Scientist: The target is an oligopeptidase from Enterobacteriaceae, possibly a single domain of it: MKNGYRYRYIYEPGCEYAIYQRQSALSEEWDVWETLLDANQRAAHSEFYTLGGLAITPDNTIMALAEDYLSRRQYGLRFRNLESGNWYPELLDNVAPEFVWANDSLTLYYVRKHKKTLLPYQVLAAHDWHSVIAR

The starting nanobody, numbered sequentially, is: QVQLVESGGGLVQAGGSLRLSCAASGFTIIRYPMHWYRQAPGKEREWVAAISPISGITHYADSVKGRFTISRDNAKNTVYLQMNSLKPEDTAVYYCNVVLPFPDFRFEDYWGQGTQVTVSS

This is the structural model for those sequences.
Amino acid sequence: MKNGYRYRYIYEPGCEYAIYQRQSALSEEWDVWETLLDANQRAAHSEFYTLGGLAITPDNTIMALAEDYLSRRQYGLRFRNLESGNWYPELLDNVAPEFVWANDSLTLYYVRKHKKTLLPYQVLAAHDWHSVIAR
Amino acid sequence: QVQLVESGGGLVQAGGSLRLSCAASGFTIIRYPMHWYRQAPGKEREWVAAISPISGITHYADSVKGRFTISRDNAKNTVYLQMNSLKPEDTAVYYCNVVLPFPDFRFEDYWGQGTQVTVSS
């Protein structure tokens, strides 16, 4: 349990990838789970897919997601607003799968890879994702 | 406990073949993309091949396409790399790799100890 939520991932029969879900610890509907990511849908139009990371802000409102469609461990970071269900338009490409949210629920620390060697070489910060939503 | 153990490396003449194995324990290989990487002396580690979950779709670095084949035996929980038409530039330590999720959504990167492949001219 993290920040008042329970988390799980499940595999449906015949599916290649997991479905990632959460449930409020305060919920009385213990068999009802919110889907955060269906990796089968994310992979549906690609011959290769790896989920390298999934993290949610401490305030439970934004999900960051590292995905590799290139089979080279060269990830892209995408962000989803969990209150609206909408994806932010930003893509932070050419990143390592290691990233963390700061306690302010606004700042993400992530690592960029060198384009030729695919090795980490720089720690970067990104923040203020809530200002991208039409507020 | 998650573990990856590579084997099958050795010394081989150019044009020869080797088959590497990666025995996995602590997880089921069919559920996760599995990768081979290699690192030559004084060079950065580079990606070589990948096999997708369940469907087993394969991808290769351009430098090895047509010469290397990644495969798996799910009953033995083992991934293979068949290396044919070996060249001196294929000389490297070869590593098996997987990224695994955990219940608290931690994602952990696991590597084997590596197996040395040396291709003499």
């Amino acid at each position: 349990m993290k920040n008042g939520y329970r988390y799980r991932y499940i595999y449906e029969p015949g599916c290649e990838y997991a479905i990632y879900q959460r449930q409020s610890a305060l919920s009385e509907e213990w068999d009802v789970w919110e889907t955060l990511l269906d990796a089968n849908q994310r992979a549906a139009h690609s011959e290769f897919y790896t989920l390298g990371g999934l993290a949610i802000t401490p305030d439970n409102t934004i999900m960051a997601l590292a995905e590799d469609y290139l089979s080279r461990r060269q990830y892209g970071l995408r962000f989803r607003n969990l209150e609206s269900g909408n994806w932010y338009p930003e893509l932070l490409d050419n990143v390592a799968p290691e990233f963390v949210w700061a306690n302010d629920s606004l700042t993400l620390y992530y690592v960029r890879k060198h384009k030729k060697t695919l090795l980490p070489y720089q720690v970067l910060a990104a923040h203020d994702w809530h200002s991208v939503i039409a507020r | 406990q998650v573990q990856l153990v590579e084997s099958g490396g050795g010394l081989v003449q150019a044009g020869g073949s080797l088959r590497l194995s990666c025995a996995a324990s602590g997880f089921t290989i069919i559920r996760y993309p599995m990768h081979w990487y290699r690192q030559a002396p004084g060079k950065e580690r580079e990606w070589v091949a990948a096999i997708s979950p369940i469907s087993g779709i394969t991808h290769y670095a351009d430098s090895v396409k047509g010469r290397f084949t990644i495969s798996r035996d799910n009953a033995k929980n083992t991934v293979y790399l068949q290396m044919n038409s070996l060249k001196p530039e294929d000389t490297a330590v070869y590593y098996c790799n997987v990224v695994l999720p955990f219940p608290d959504f931690r994602f952990e990167d696991y590597w084997g100890q590596g197996t040395q492949v040396t291709v003499s001219s």

Colleague: All structures and outcomes here are computed predictions, untested by experiment.

Scientist: Can you tell me whether P33T/I54R/P101S damages the interface? Binder P33 rests against target F48 and T50, I54 against E16, and P101 against Y9.

Colleague: No, predicted binding holds about level, so the starting design remains our template. T33 keeps F48, R54 adds target G14, and S101 retains a backbone hydrogen bond to Y9 but loses the packing. Gains and losses may cancel.

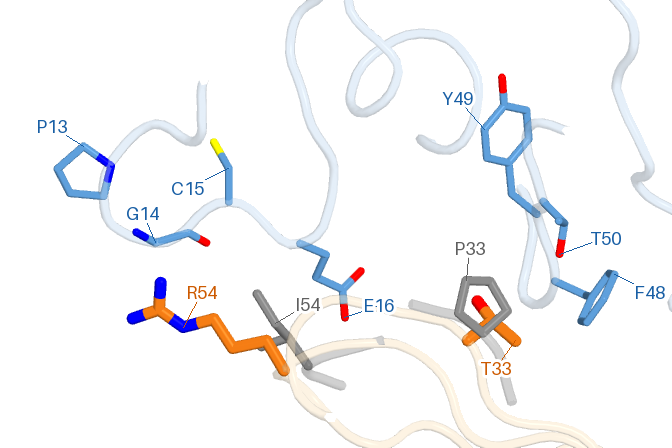
P33T and I54R near target G14, E16, F48 and T50, with old side chains gray, new ones orange and target residues blue. Only one of the repeated predictions is pictured each time, with dashes for its possible hydrogen bonds; the discussion ignores those that don't recur across predictions.

Scientist: What is the expected outcome of S55E/F107T? In the binder, S55 hydrogen-bonds to target E16, and F107 covers Y20 and the L51–L54 strand.

Colleague: Probably diminished binding, with no reliable placement on the target. Glutamate could repel E16, and threonine may be too small to cover the strand.

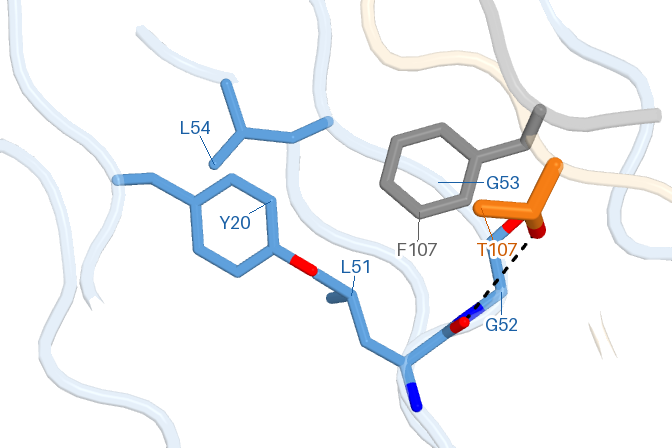
F107T beside target Y20 and L51–L54.

Scientist: How does H35Q/N97Q/F105Y look? H35 touches target F48, N97 hydrogen-bonds to R73, and F105 sits among Y7, R8, Y20, L36 and L54.

Colleague: Poor; predicted binding deteriorates, and the binder's position becomes uncertain. Tyrosine's hydroxyl may suit that largely nonpolar patch badly, but either glutamine could be responsible.

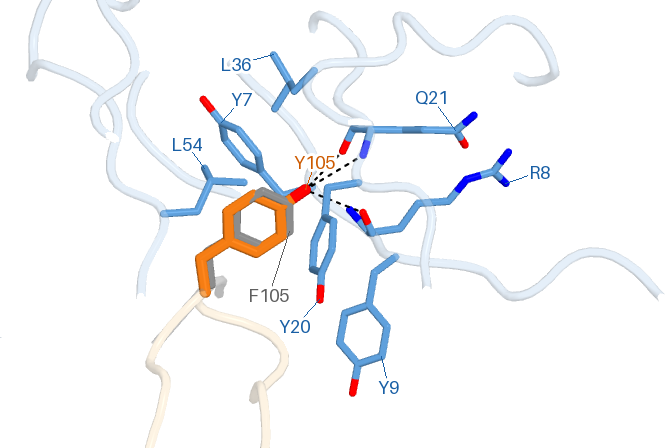
F105Y among target Y7, Y20, L36 and L54.

Scientist: Does I57H/V99R weaken binding? I57 contacts target E47, while V99 only grazes L51, G52, R73 and Y75.

Colleague: No, it is predicted to strengthen it, and this becomes the template. H57 stays against E47. R99 forms a salt bridge with target E98, hydrogen-bonds to the G52 backbone and lies against P97. Arginine's reach and charge plausibly explain the gain, though H57 may contribute.

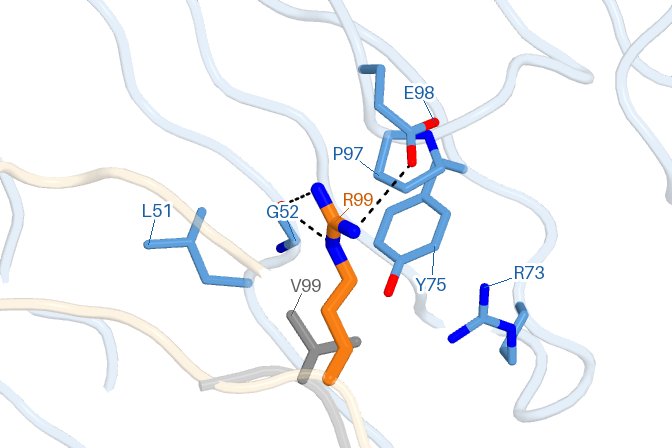
V99R near target G52, P97 and E98.

Scientist: Tell me whether N97D/P101V/F105L affects binding. The old residues engage target R73, Y9 and the patch around Y7 and Y20, respectively.

Colleague: It seems to: predicted binding improves, and all three mutations join the template. D97 turns a hydrogen bond with R73 into a salt bridge, V101 preserves both packing and backbone bonding with Y9, and L105 contacts Y7 and Y20. The charge pair may help, especially with the binder's positive R99 close to R73.

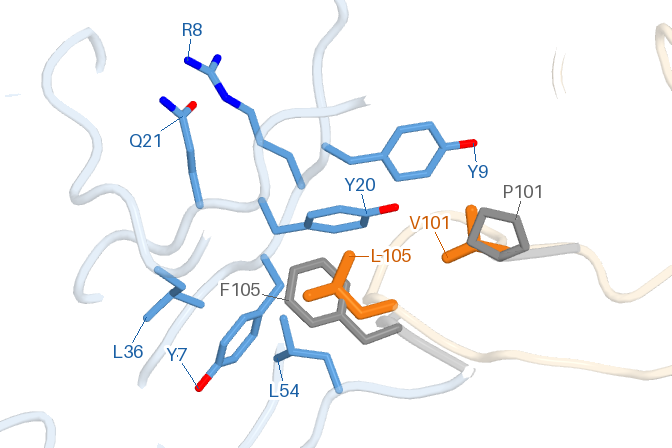
F105L and P101V near target Y7, Y9 and Y20.

Scientist: Would R99Q/F102G/D104N damage the interface? R99 pairs with target E98, F102 brushes Y9, and D104 makes a backbone hydrogen bond to K2.

Colleague: Yes, binding likely suffers greatly, and the binder shifts. Q99 hydrogen-bonds to the target's L51 backbone, G102 has no steady partner, and N104 contacts M1 and K2. The lost salt bridge may matter, and glycine could loosen the CDR3 loop.

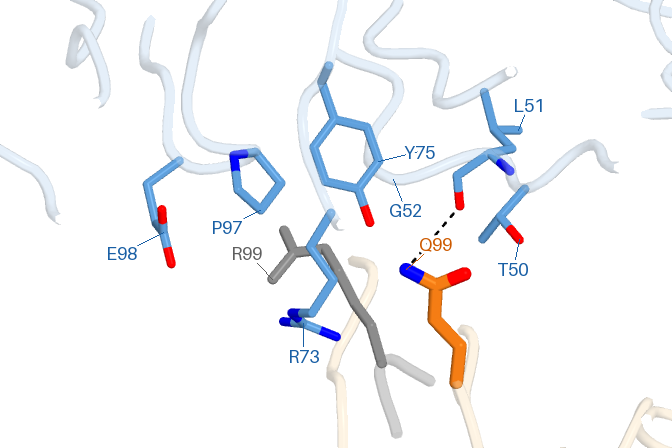
R99Q near target L51, G52 and E98.

Scientist: What should we expect from S52F/D109F? Binder S52 hydrogen-bonds to the target's E47 backbone, and D109 pairs with R73, though close to the like-charged E98.

Colleague: Probably much weaker binding, again from a shifted position. F52 meets target E16 and Y17, and F109 meets G52, R73 and P97. The rings find surfaces but cannot replace the polar bonds, and their bulk may displace the binder.

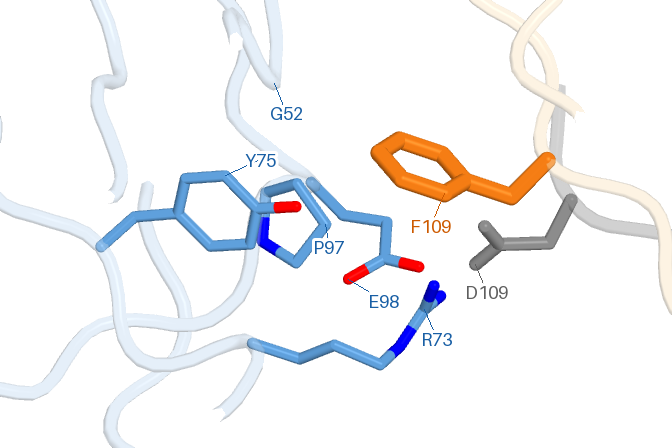
D109F near target G52, R73 and P97.

Scientist: How does F102D/F107P look? F102 skims target Y9, and F107 lies along L51–L54.

Colleague: Very poor; predicted binding drops sharply, with no dependable arrangement of the complex. As with threonine earlier, removing the ring at 107 may uncover the strand, whose glycines leave room for a flat side chain. Neither mutant isolates that change, however.

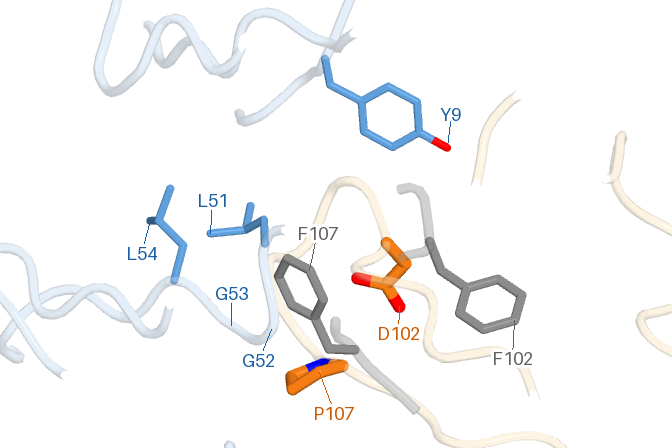
F107P and F102D near target L51–L54 and Y9.

Scientist: Does Y32W/H59Y weaken binding? Y32 has slight contact with target Y9, and H59 sits against F48 and S71.

Colleague: Yes, according to the prediction. W32 remains marginal, while Y59 keeps those contacts and hydrogen-bonds to the target's E47 backbone, which binder S52 lets go. That exchange doesn't clearly explain the decline.

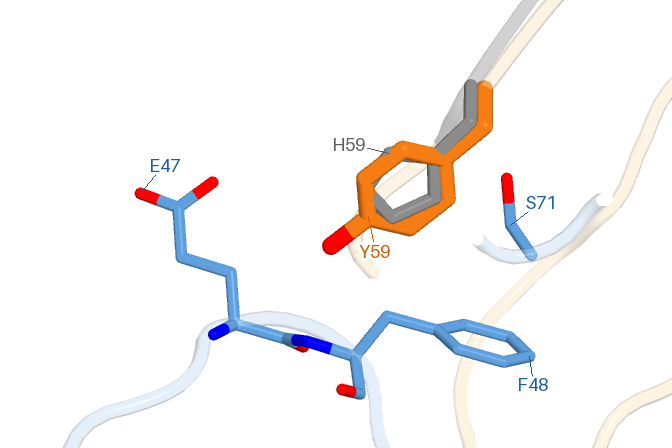
H59Y beside target E47, F48 and S71.

Scientist: Tell me whether S55T/F102Y changes binding. S55 bonds through its backbone to target E16, and F102 grazes Y9.

Colleague: It seems to: modelled binding weakens. T55 loses that hydrogen bond, and Y102 makes no steady contact. Threonine's branch may disturb the CDR2 loop's fit against E16.

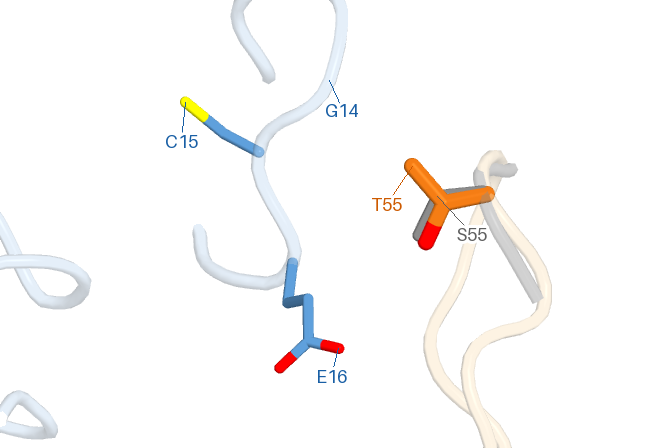
S55T near target C15 and E16, with the old binder overlaid on the new pose.

Scientist: Can you say whether R31E/L105R harms the interface? R31 leans on target Y11, and L105 on Y7 and Y20.

Colleague: Yes, binding likely suffers badly, and no convincing complex emerges. Arginine at 105 brings charge to a patch that accommodates phenylalanine and leucine, which could be costly. The charge reversal at 31 may also hurt.

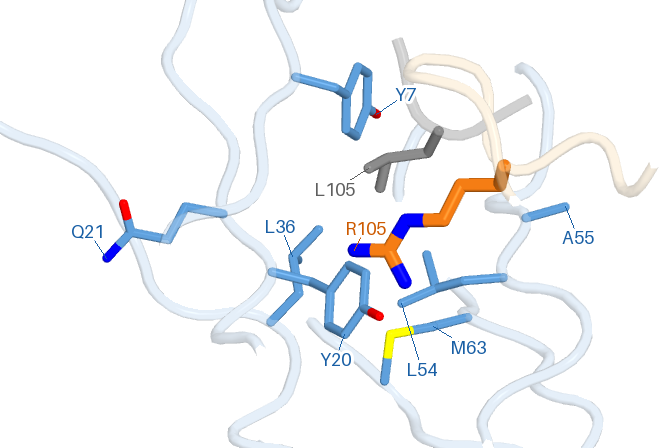
L105R near target Y7, Y20 and L54, with the mutant overlaid on the template's pose.

Scientist: What is the expected outcome of H35L/F102V? H35 now hydrogen-bonds to the target's S71 backbone, and F102 still just brushes Y9.

Colleague: Probably diminished binding. L35 touches target R73, and V102 stays peripheral. Leucine's side chain cannot hydrogen-bond, so a polar residue may suit 35 better, although the earlier mutant containing glutamine there also declined.

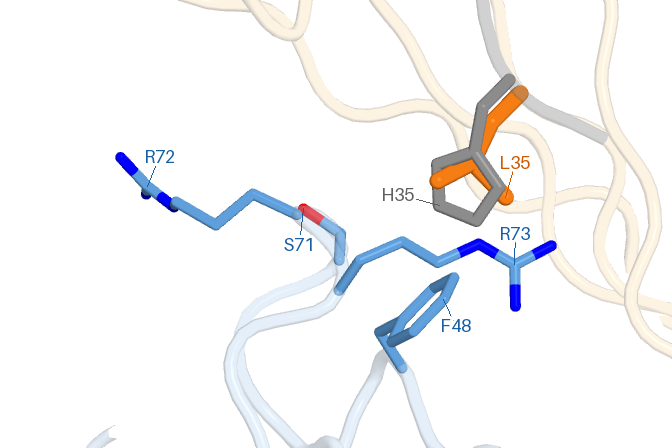
H35L near target S71 and R73.

Scientist: How does R31P/R99I look? R31 contacts target Y11, and R99 engages G52, P97 and E98.

Colleague: Very poor; computed binding deteriorates steeply. P31 keeps Y11 and adds a backbone hydrogen bond, but I99 makes only glancing contacts, like the original valine. Losing arginine's interactions is the likelier cause.

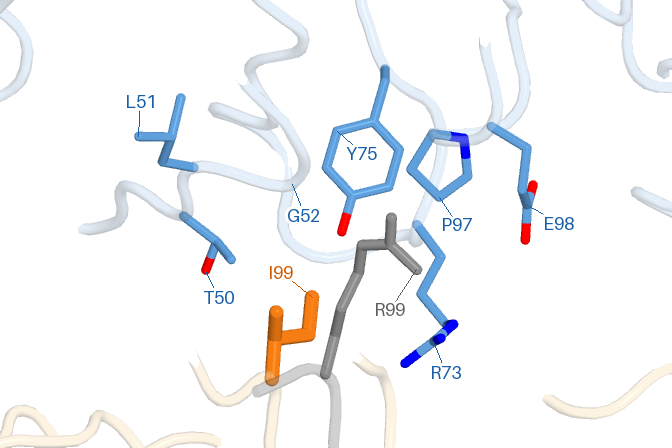
R99I near target G52, Y75 and E98.

Scientist: Does V101M/D104Y weaken binding? V101 nestles against target Y9, and both binder residues make backbone hydrogen bonds, to Y9 and K2 respectively.

Colleague: Yes, the predicted loss is large. M101 touches Y9 and Y20, and Y104 touches M1, but both hydrogen bonds disappear and binder L105 leaves Y20. The larger side chains may push CDR3 out of alignment.

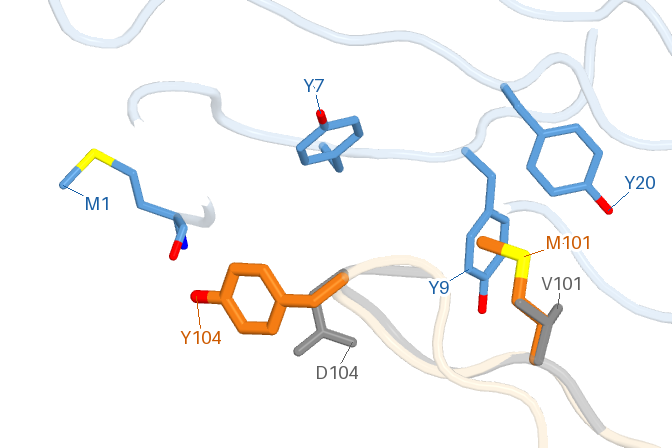
V101M and D104Y near target M1, Y9 and Y20.

Scientist: Tell me whether I29F/P33T affects binding. I29 has no steady target contact, and P33 rests against target F48 and T50.

Colleague: It seems to: predicted binding improves, making this the template. F29 has no steady contact either, T33 only skims Y49 and T50, and binder P53 regains target E16. These contacts hardly explain the gain; a change in CDR1's shape is one possibility.

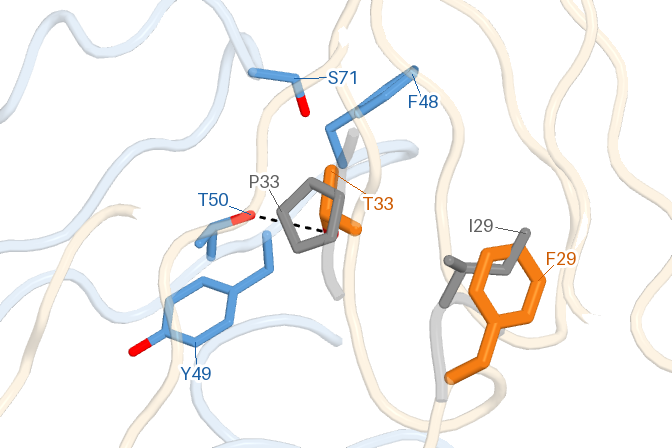
P33T and I29F, with target F48, Y49 and T50.

Scientist: Would D97N/R99S/F102H damage the interface? D97 and R99 form salt bridges with target R73 and E98, respectively, while F102 grazes Y9.

Colleague: Yes, binding likely suffers severely. N97 keeps a hydrogen bond to R73, S99 scarcely reaches that residue, and H102 stays marginal. Losing both charge pairs is a plausible cause.

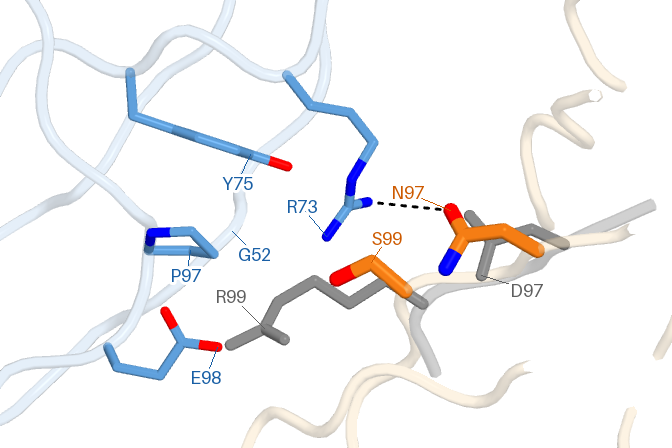
R99S and D97N near target R73 and E98.

Scientist: What is the expected outcome of R99P/F102Y? R99 holds target G52 and E98, and F102 lightly touches Y9.

Colleague: Probably far weaker binding, with no trustworthy docking position. Proline cannot reproduce arginine's bonds and may distort the loop, though F102Y also appeared in an earlier weaker mutant.

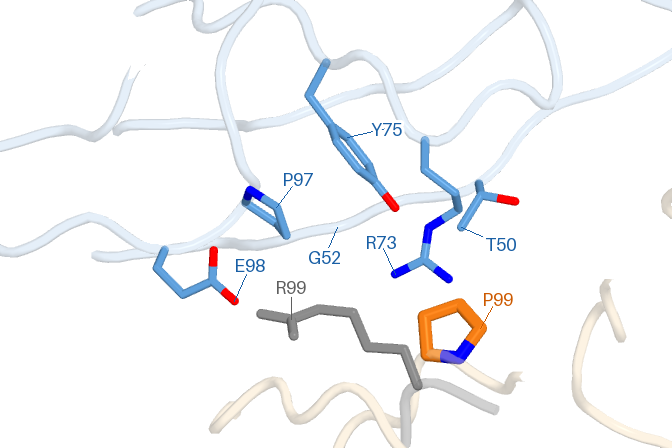
R99P near target G52, P97 and E98.

Scientist: Which design comes out best, then?

Colleague: The one carrying I29F/P33T/I57H/N97D/V99R/P101V/F105L. It is predicted to bind far better than the start, with a confidently modelled interface: QVQLVESGGGLVQAGGSLRLSCAASGFTFIRYTMHWYRQAPGKEREWVAAISPISGHTHYADSVKGRFTISRDNAKNTVYLQMNSLKPEDTAVYYCDVRLVFPDLRFEDYWGQGTQVTVSS

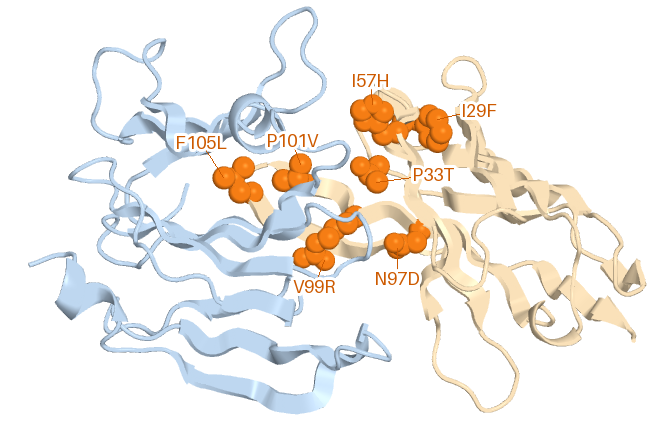
The final complex, with the target pale blue, the binder pale orange and side chains that differ from the start as orange spheres.

Scientist: What does this target want from a binder?

Colleague: The predictions favor complementary charges in CDR3: arginine at 99 for target E98 and the G52 backbone, and aspartates at 97 and 109 for R73. They also favor nonpolar side chains along the target's strands: a compact valine at 101 that preserves the backbone bond to Y9, leucine at 105 against Y7 and Y20, and phenylalanine at 107 over L51–L54.

Around that core, the favored binder has R31 against target Y11, a small S55 bonding to E16, W47 against S71 and R72, and histidines at 35, 57 and 59 meeting R73, E47 and F48, respectively. F29 and T33 are favored together, for unclear reasons.

The predictions argue against replacing R99, removing the ring at 107, putting polar or charged groups at 105, and adding bulk at the expense of hydrogen bonds or salt bridges. Since every mutant combines mutations, each single-position preference remains an inference.